# Reading an Acidic, Greasy Helical Face: Variants of a Nanobody Binder

The target is a nucleotidyltransferase from the FCB group of bacteria, and the binder is a nanobody. The chemical problem is a mixed surface. Most of the site is helical, and acidic side chains alternate with greasy ones, including several phenylalanines. A binder must therefore offer positive charge to the acids and snug, oily surface to the patches between them, each in the right place. Both the structures and the binding outcomes below come from computation; nothing here has been measured at the bench.

Target sequence: MNHGLTSHNLEVIGGILGTLAPKITQVDLFGSRSTGNYRPNSDVDILLHGNLNQEEIDRLWTLFHESNLPLSVDITSYELTHYAPLKAHMDRVRKTLFTQQELLDFQAETSSDSDFDTFVKKTAKRVQGEDK

Starting binder sequence: QVQLQESGGGLVQAGGSLRLSCAASGNIFRLNPMGWYRQAPGKEREFVAAIRRYRPPRYADSVKGRFTISRDNAKNTVYLQMNSLKPEDTAVYYCASIRYDYWGQGTQVTVSS

Folding the sequences together gives this model.
């Protein structure tokens, strides 16, 4: 997909969305960046799949607003979208930006060094099949 | 599905060096933290080193300054460069995809005095 986003753009976007990684099952683009008809300063139109409530969507808006990303990010929930013409448009043009697995990897990437050290040490003591 | 295969173990004299390799199948490696763990006979498995994609590597205190973990994303491979080896480094070394709990079968490292 030619979406015109740099690696740094993707790192910021993935890191913010990763804060809700277990609840987000897929991230799509659905605007001009999904169709290839974008300009360098075009908005990033993000479509989230998953069991998200409006409060969680509002928090993501806040996190993007507070970020240093030089692009405007528009966040829409697929499951909370009930206006049929918009949903039909999304289905026609949406292209996957991140899988759930990629978001979970971003979540691990953004962990503090202290939390990461705890996680890796805990993994050493895990008997296969014991956790979860 | 991810499969992990370690190589590069062997017998080495104290003060020597070895380089372990871990080849991963599948594309999960690109963003997933990878790590090395070891288990000596009669001891619990312990953390050695871990590497994330964009953050500096992390090490157990017992290996800091002697071991270096690195990754080659194009080859889907993780390395452990082991310098200044000591007899207490003798163990089976395991490569792991840490988040998904995938483990290799291990490679033996034996450090003689």

Residues are numbered sequentially along each chain, not by an antibody scheme. The binder meets the target through three loops, CDR1, CDR2 and CDR3, with some help from its framework. In the starting model, R52, R55 and R58 in CDR2 form salt bridges with target D113, and R58 also reaches D117. I98 in CDR3 lies against target F119, V120 and T123. Each variant below is compared with the running best, which at first is this starting design.

## L31V

The L31V form of the binder is predicted to grip the target about as tightly as the running best, which stays unchanged. L31, in CDR1, rests against target E102, and the shorter V31 has no steady contact. Elsewhere, R99 gains contact with F119 and D101 with Q128. Perhaps little is lost because an oily side chain gains little from an acidic neighbor.

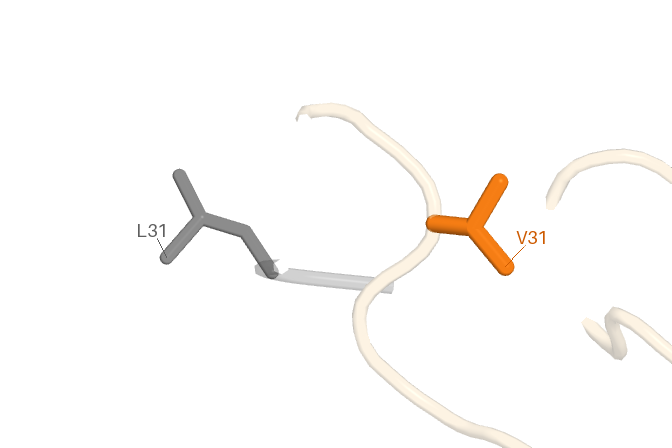
Close-up of L31V, with the old side chain in gray and the new one in orange; no target residue is close enough to be drawn. In every panel, a dashed line is a polar contact in that particular model; the text goes by what most predictions agree on, which may be fewer bonds.

## P33L, R55T and R99F

In the P33L, R55T, R99F variant, predicted recognition of the target is poorer than in the running best, which is kept. Before the change, P33 in CDR1 lies against target A108 and F116, R55 in CDR2 pairs with D113, and R99 in CDR3 contacts L104 and hydrogen-bonds to its backbone. The variant's model is too uncertain to read new contacts. Two mutations remove positive charge from an acidic site, a plausible cost, but the three effects cannot be separated.

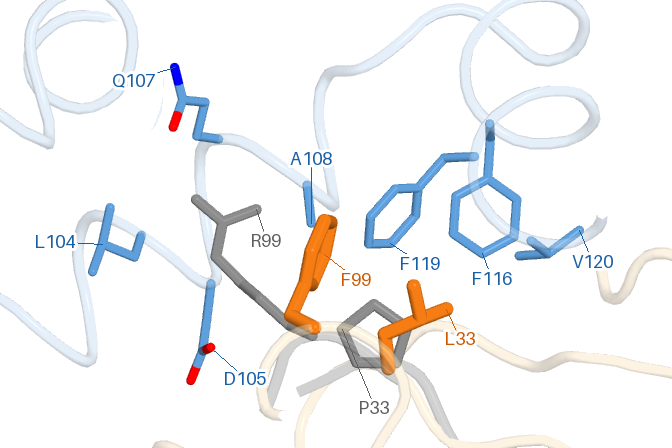
Close-up of P33L and R99F, with the variant laid onto the earlier design's pose, near target residues L104, A108, F116 and F119.

## I28V and R30L

Scoring I28V with R30L suggests roughly unchanged binding to the target, so the running best stands. Both residues are in CDR1. Residue 28 has no steady contact before or after. R30 forms a salt bridge with target E102, which L30 cannot do. N32 gains a hydrogen bond to E109, while Y100 loses one to D105. The level prediction hints that R30's salt bridge contributes little overall.

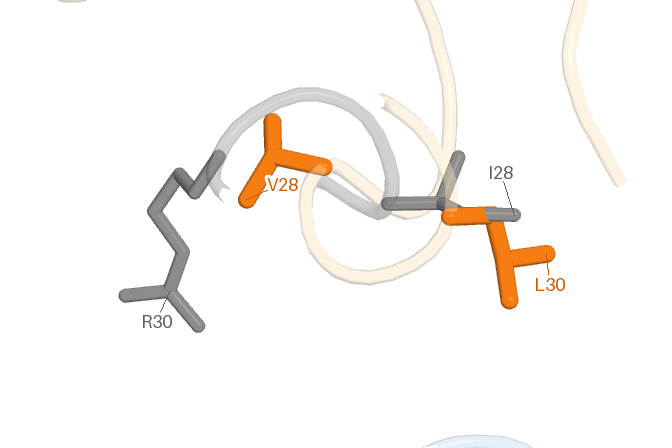
Close-up of I28V and R30L, with the old binder laid onto the new pose; no target residue is close enough to be drawn.

## I28F, N32K and D101Q

Together, the I28F, N32K and D101Q mutations are predicted to boost affinity for the target by a large margin, and all three are carried forward in the new running best. In CDR1, F28 now lies against target F98 and E102, where I28 had no steady contact. N32 only grazed D105; K32 packs against it and forms a salt bridge, a natural match of opposite charges. In CDR3, residue 101 makes only glancing contact either way. L31 gains contact with E11, and P33 with D105 and E109, while R30 loses its bridge to E102. The gain belongs to the trio, since no variant isolates its members.

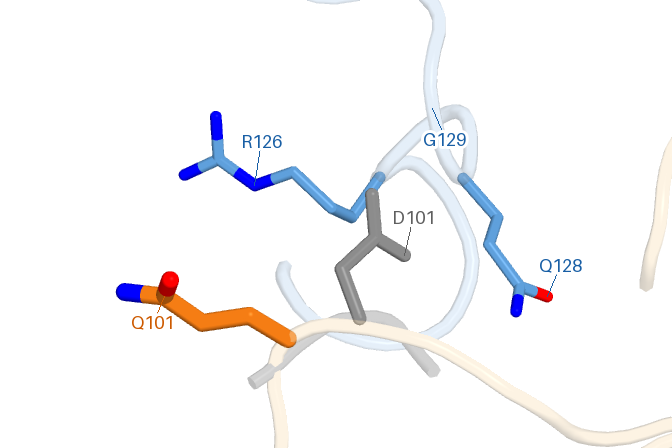
Close-up of D101Q beside target residues R126, Q128 and G129.

## R99L

Quick pass on R99L: it seems to hurt binding badly, by prediction, and the running best keeps R99. In the current pose this CDR3 arginine lies against target L104, A108 and F119 and hydrogen-bonds to Q107. L99 keeps those three packing contacts and adds D105, but loses the hydrogen bond. K32's salt bridge with D105 also disappears, as does I98's backbone hydrogen bond to T123. As this mutation stands alone, the loss is its own: greasy contact apparently cannot replace arginine's polar, charged end.

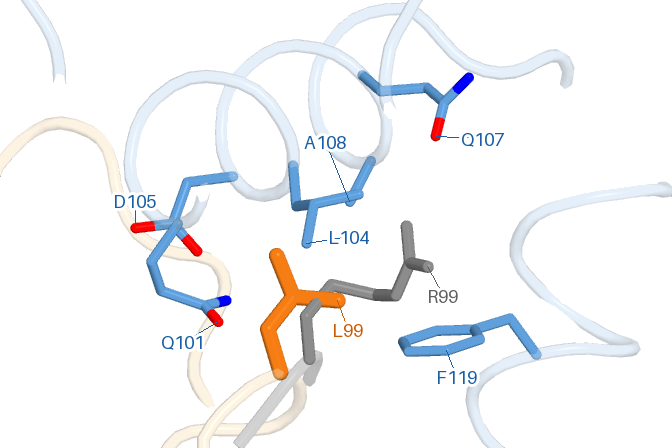
Close-up of R99L near target residues L104, D105, Q107, A108 and F119.

## Y54R

With Y54R in place, predicted binding falls, and the running best retains Y54. This CDR2 tyrosine hydrogen-bonds to target E11 through its side chain and to E109 through its backbone. R54 keeps the backbone bond and forms a salt bridge with E11. On paper that looks like a fair exchange, so the contacts do not explain the loss.

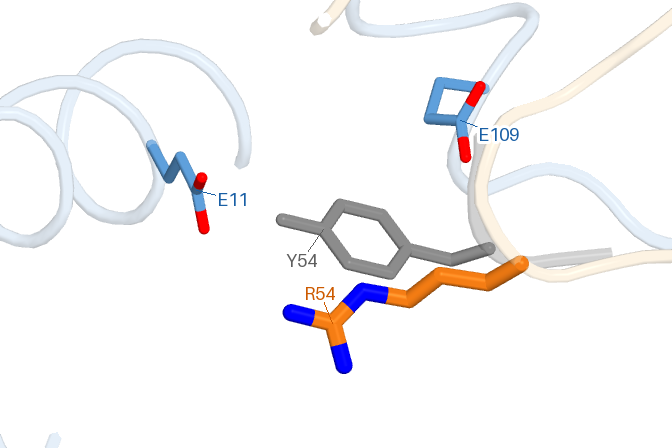
Close-up of Y54R near target residues E11 and E109.

## F28Y, R52L and Y54F

The F28Y, R52L, Y54F form of the binder is predicted to grip the target far less tightly, so none of the three is kept. F28 lies against target F98 and E102. R52, in CDR2, packs on E109 and F116, hydrogen-bonds to the backbones of A108 and S111, and pairs with D113. Y54 bonds to E11 and E109. The new pose is too doubtful to interpret. Leucine cannot replace R52's charge or hydrogen bonds, which may account for part of the loss, though the mutations are not separated.

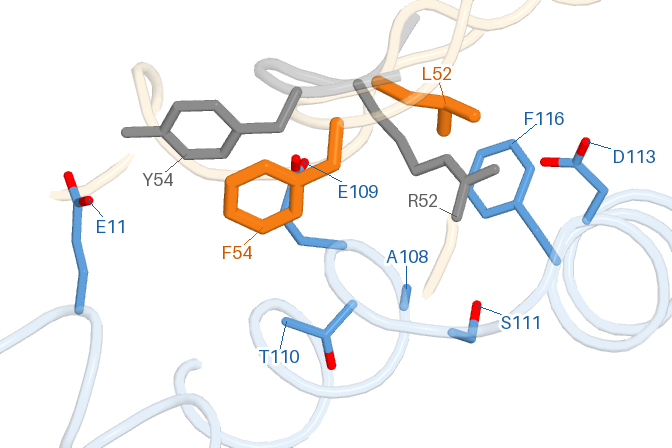
Close-up of R52L and Y54F, with the variant laid onto the earlier design's pose, near target residues E11, E109, D113 and F116.

## N27S, K32E and Y54S

In the N27S, K32E, Y54S variant, predicted recognition of the target is much poorer than in the running best, which carries on. Residue 27 has no steady contact in either form. K32's salt bridge with target D105 gives way to E32, an acid close to another acid. S54 keeps the backbone bond to E109 but loses the bond to E11. Repulsion between E32 and D105 is a likely contributor, but the drop belongs to the set.

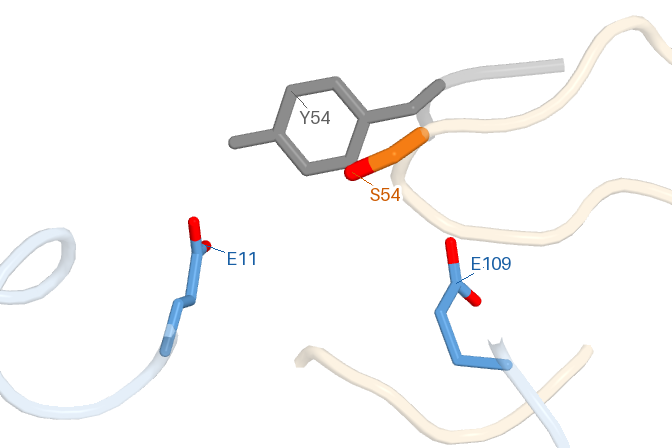
Close-up of Y54S near target residues E11 and E109.

## A50K and I98T

Scoring A50K with I98T suggests far poorer binding to the target, and the running best is unchanged. A50, in CDR2, sits against target F116. I98 packs on F116, F119 and V120, with a backbone hydrogen bond to T123. No trustworthy pose shows the replacements. Both mutations put more polar side chains against a greasy patch, which probably suits it badly, though their shares are unknown.

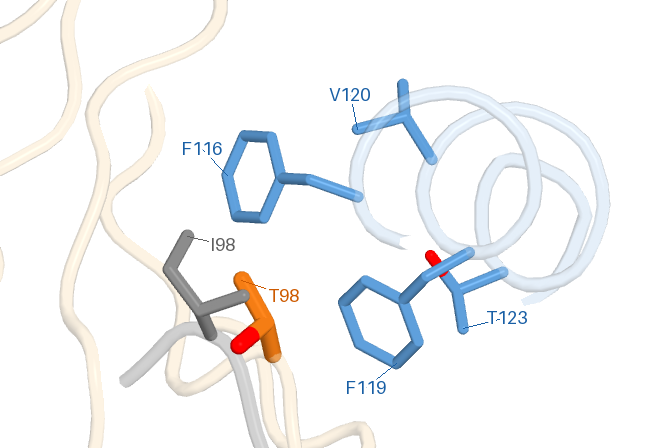
Close-up of I98T near target residues F116, F119, V120 and T123.

## Y54R and S97A

The paired Y54R and S97A mutations are predicted to compromise affinity for the target severely, and neither is adopted. R54 again forms a salt bridge with target E11 and keeps its backbone bond to E109. S97, in CDR3, only grazes D105 and T123, and A97 has no steady contact. The predicted drop is larger than for Y54R alone, so S97A seems to add a cost, but such faint contacts do not show why.

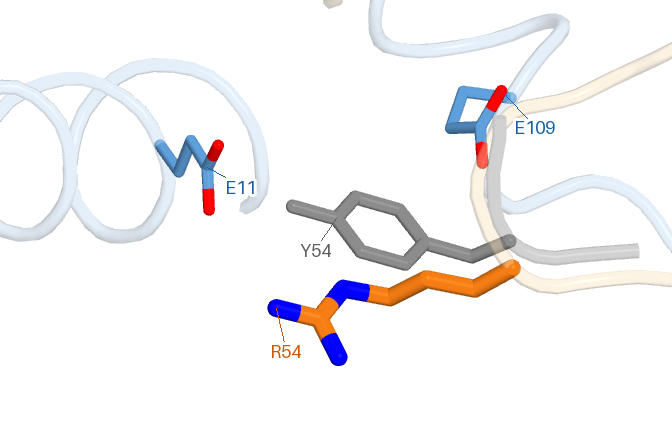
Close-up of Y54R, from the variant that also carries S97A, near target residues E11 and E109.

## R55N

Quick pass on R55N: it seems to hurt binding, by prediction, and R55 stays in the running best. In the current pose this CDR2 arginine merely skims target E109, T110 and S111. N55 hydrogen-bonds to the backbone of E109, while Y102 loses its contact with Q128. The new bond does not rescue the variant. Losing a positive charge near so many acids may matter more.

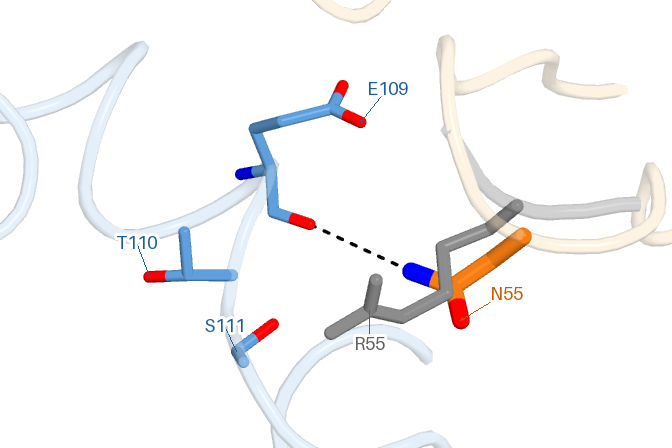
Close-up of R55N near target residues E109, T110 and S111.

## P33L, Q101K and Y102R

With P33L, Q101K and Y102R in place, predicted binding falls steeply, and the running best holds. P33 lies against target D105, A108, E109 and F116. In CDR3, Q101 lightly touches R126, and Y102 packs on Q128. The replacements have no reliable pose. Two new positive charges near R126 could be unwelcome, but the variant cannot apportion blame.

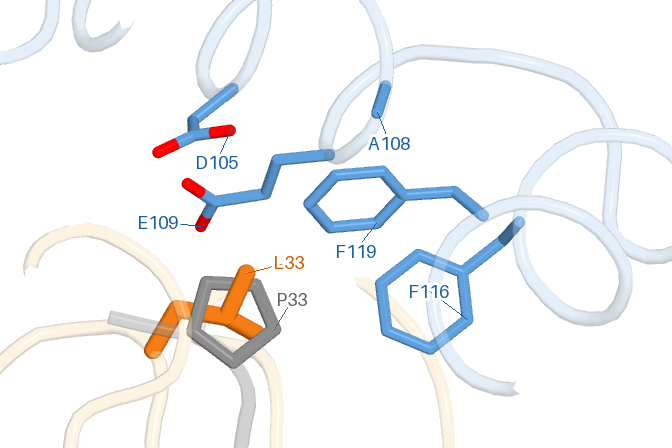
Close-up of P33L near target residues D105, A108, E109 and F116.

## K32L, R58T and R99Y

The K32L, R58T, R99Y form of the binder is predicted to grip the target far less tightly, and all three mutations are dropped. K32 pairs with target D105, R58 in CDR2 with D113 and D117, and R99 hydrogen-bonds to Q107 while packing on L104, A108 and F119. The altered side chains cannot be placed with confidence. Every mutation here removes a positive charge from an acidic face, which fits the large loss without ranking the three.

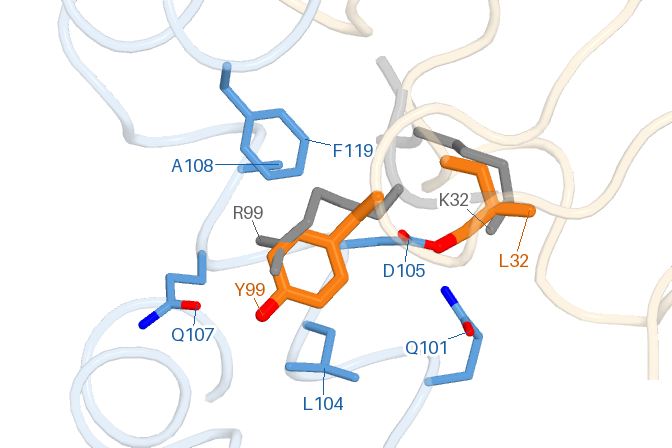
Close-up of K32L and R99Y near target residues L104, D105, Q107, A108 and F119.

## F28H, R52L and R58P

In the F28H, R52L, R58P variant, predicted recognition of the target is far poorer than in the running best, which remains in place. F28 gives up its place against target F98 and E102. R52 and R58 both pair with D113, and R58 also with D117. The model offers no dependable view of the new contacts. Losing two arginines that face acids is a reasonable partial explanation, with F28H's share unknown.

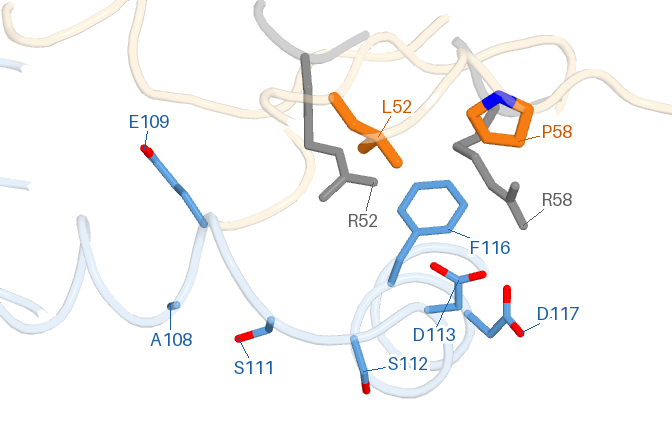
Close-up of R52L and R58P near target residues E109, D113, F116 and D117.

## Y100S

Scoring Y100S suggests better binding to the target, and S100 enters the running best. Y100, in CDR3, only brushes target Q101 in the current pose. S100 packs on Q101 and hydrogen-bonds to D105 through both backbone and side chain. F28 gains contact with F106, and binder Q101 a hydrogen bond to T123. There are losses too: Y54's bond to E11 and R58's bridge to D113. A small polar side chain seems to suit this spot better than a bulky aromatic one.

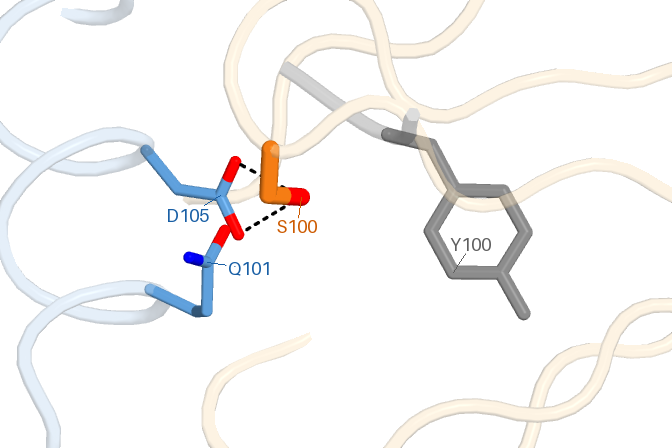
Close-up of Y100S near target residues Q101 and D105.

## R52T and I98L

The R52T and I98L mutations together are predicted to compromise affinity for the target heavily, so the running best keeps R52 and I98. R52 pairs with target D113 and bonds to the backbones of A108 and S111; I98 packs on F116, F119 and V120. The variant's pose is not dependable. Threonine lacks the charge to pair with D113, a probable cost, but I98L's effect is not isolated.

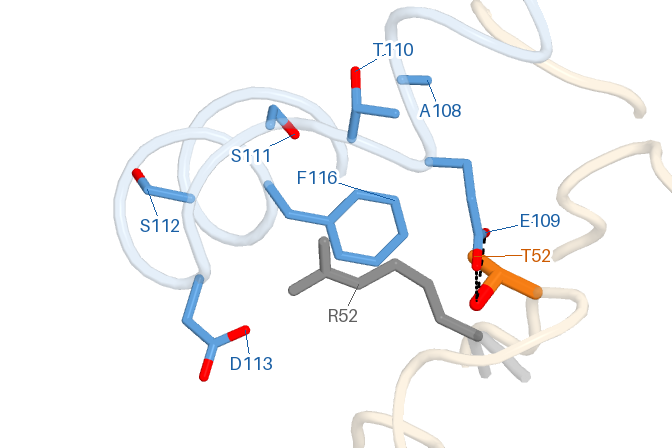
Close-up of R52T near target residues A108, E109, S111, D113 and F116.

## R30P and L31M

Quick pass on R30P with L31M: the pair seems to help binding, by prediction, and both join the running best. In CDR1, R30 forms a salt bridge with target E11, whereas P30 makes only slight contact with E109. L31 packs on E11 and F106; M31 keeps both and adds E109. Methionine's longer side chain may help it cover more surface, but the gain belongs to the pair.

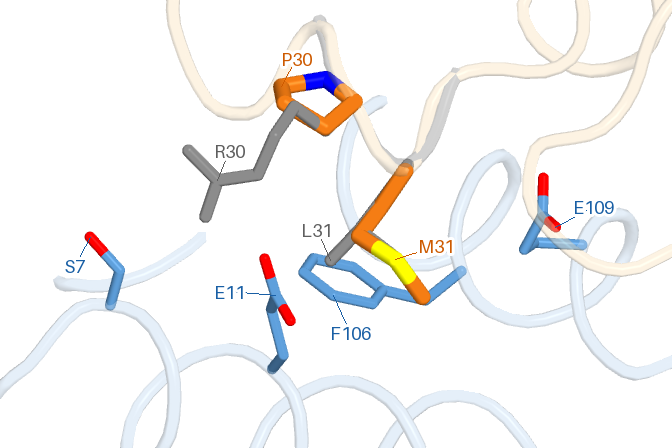
Close-up of R30P and L31M near target residues E11, F106 and E109.

## The final design

The overall best is this last running best, which carries I28F, R30P, L31M, N32K, Y100S and D101Q. It is predicted to bind far better than the starting design, with a confidently modelled interface.

Final binder sequence: QVQLQESGGGLVQAGGSLRLSCAASGNFFPMKPMGWYRQAPGKEREFVAAIRRYRPPRYADSVKGRFTISRDNAKNTVYLQMNSLKPEDTAVYYCASIRSQYWGQGTQVTVSS

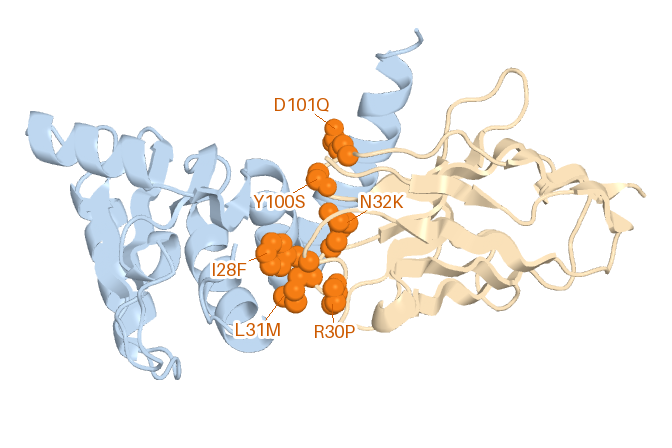
The whole final complex, with the target in pale blue, the binder in pale orange, and the side chains that differ from the start as orange spheres.

## What this target wants from a binder

The predictions favor positive charge held in specific places. R99 has the clearest case: leucine alone is costly, and the phenylalanine and tyrosine variants also lose, though in company. R55 is worth keeping too, since asparagine alone weakens predicted binding. R52 and R58 face target D113 and D117, and every variant replacing them fares much worse, always alongside other mutations. K32 suits D105; leucine and glutamate there both appear in losing sets.

Between the acids, the predictions favor close-fitting, mostly greasy contact. I98 and A50 meet the patch around target F116, and P33 sits beside it. Changes at these positions appear only in losing combinations, so keeping all three is prudent rather than proven. F28 adds an aromatic contact near F98 and F106; it arrives in a winning trio, and its tyrosine and histidine replacements occur only in losing ones.

Position 100 favors a small polar residue, serine, over tyrosine. Y54 is best left alone, although its contacts do not say why. Positions 30 and 31 are more forgiving: losing R30's charge is tolerated in both variants that try it, and methionine at 31 belongs to a winning pair.

What to avoid is acid facing D105, loss of the key arginines, and polar side chains against the F116 patch. A new salt bridge is no guarantee either, as Y54R shows: the predictions favor charge where the whole interface can accommodate it.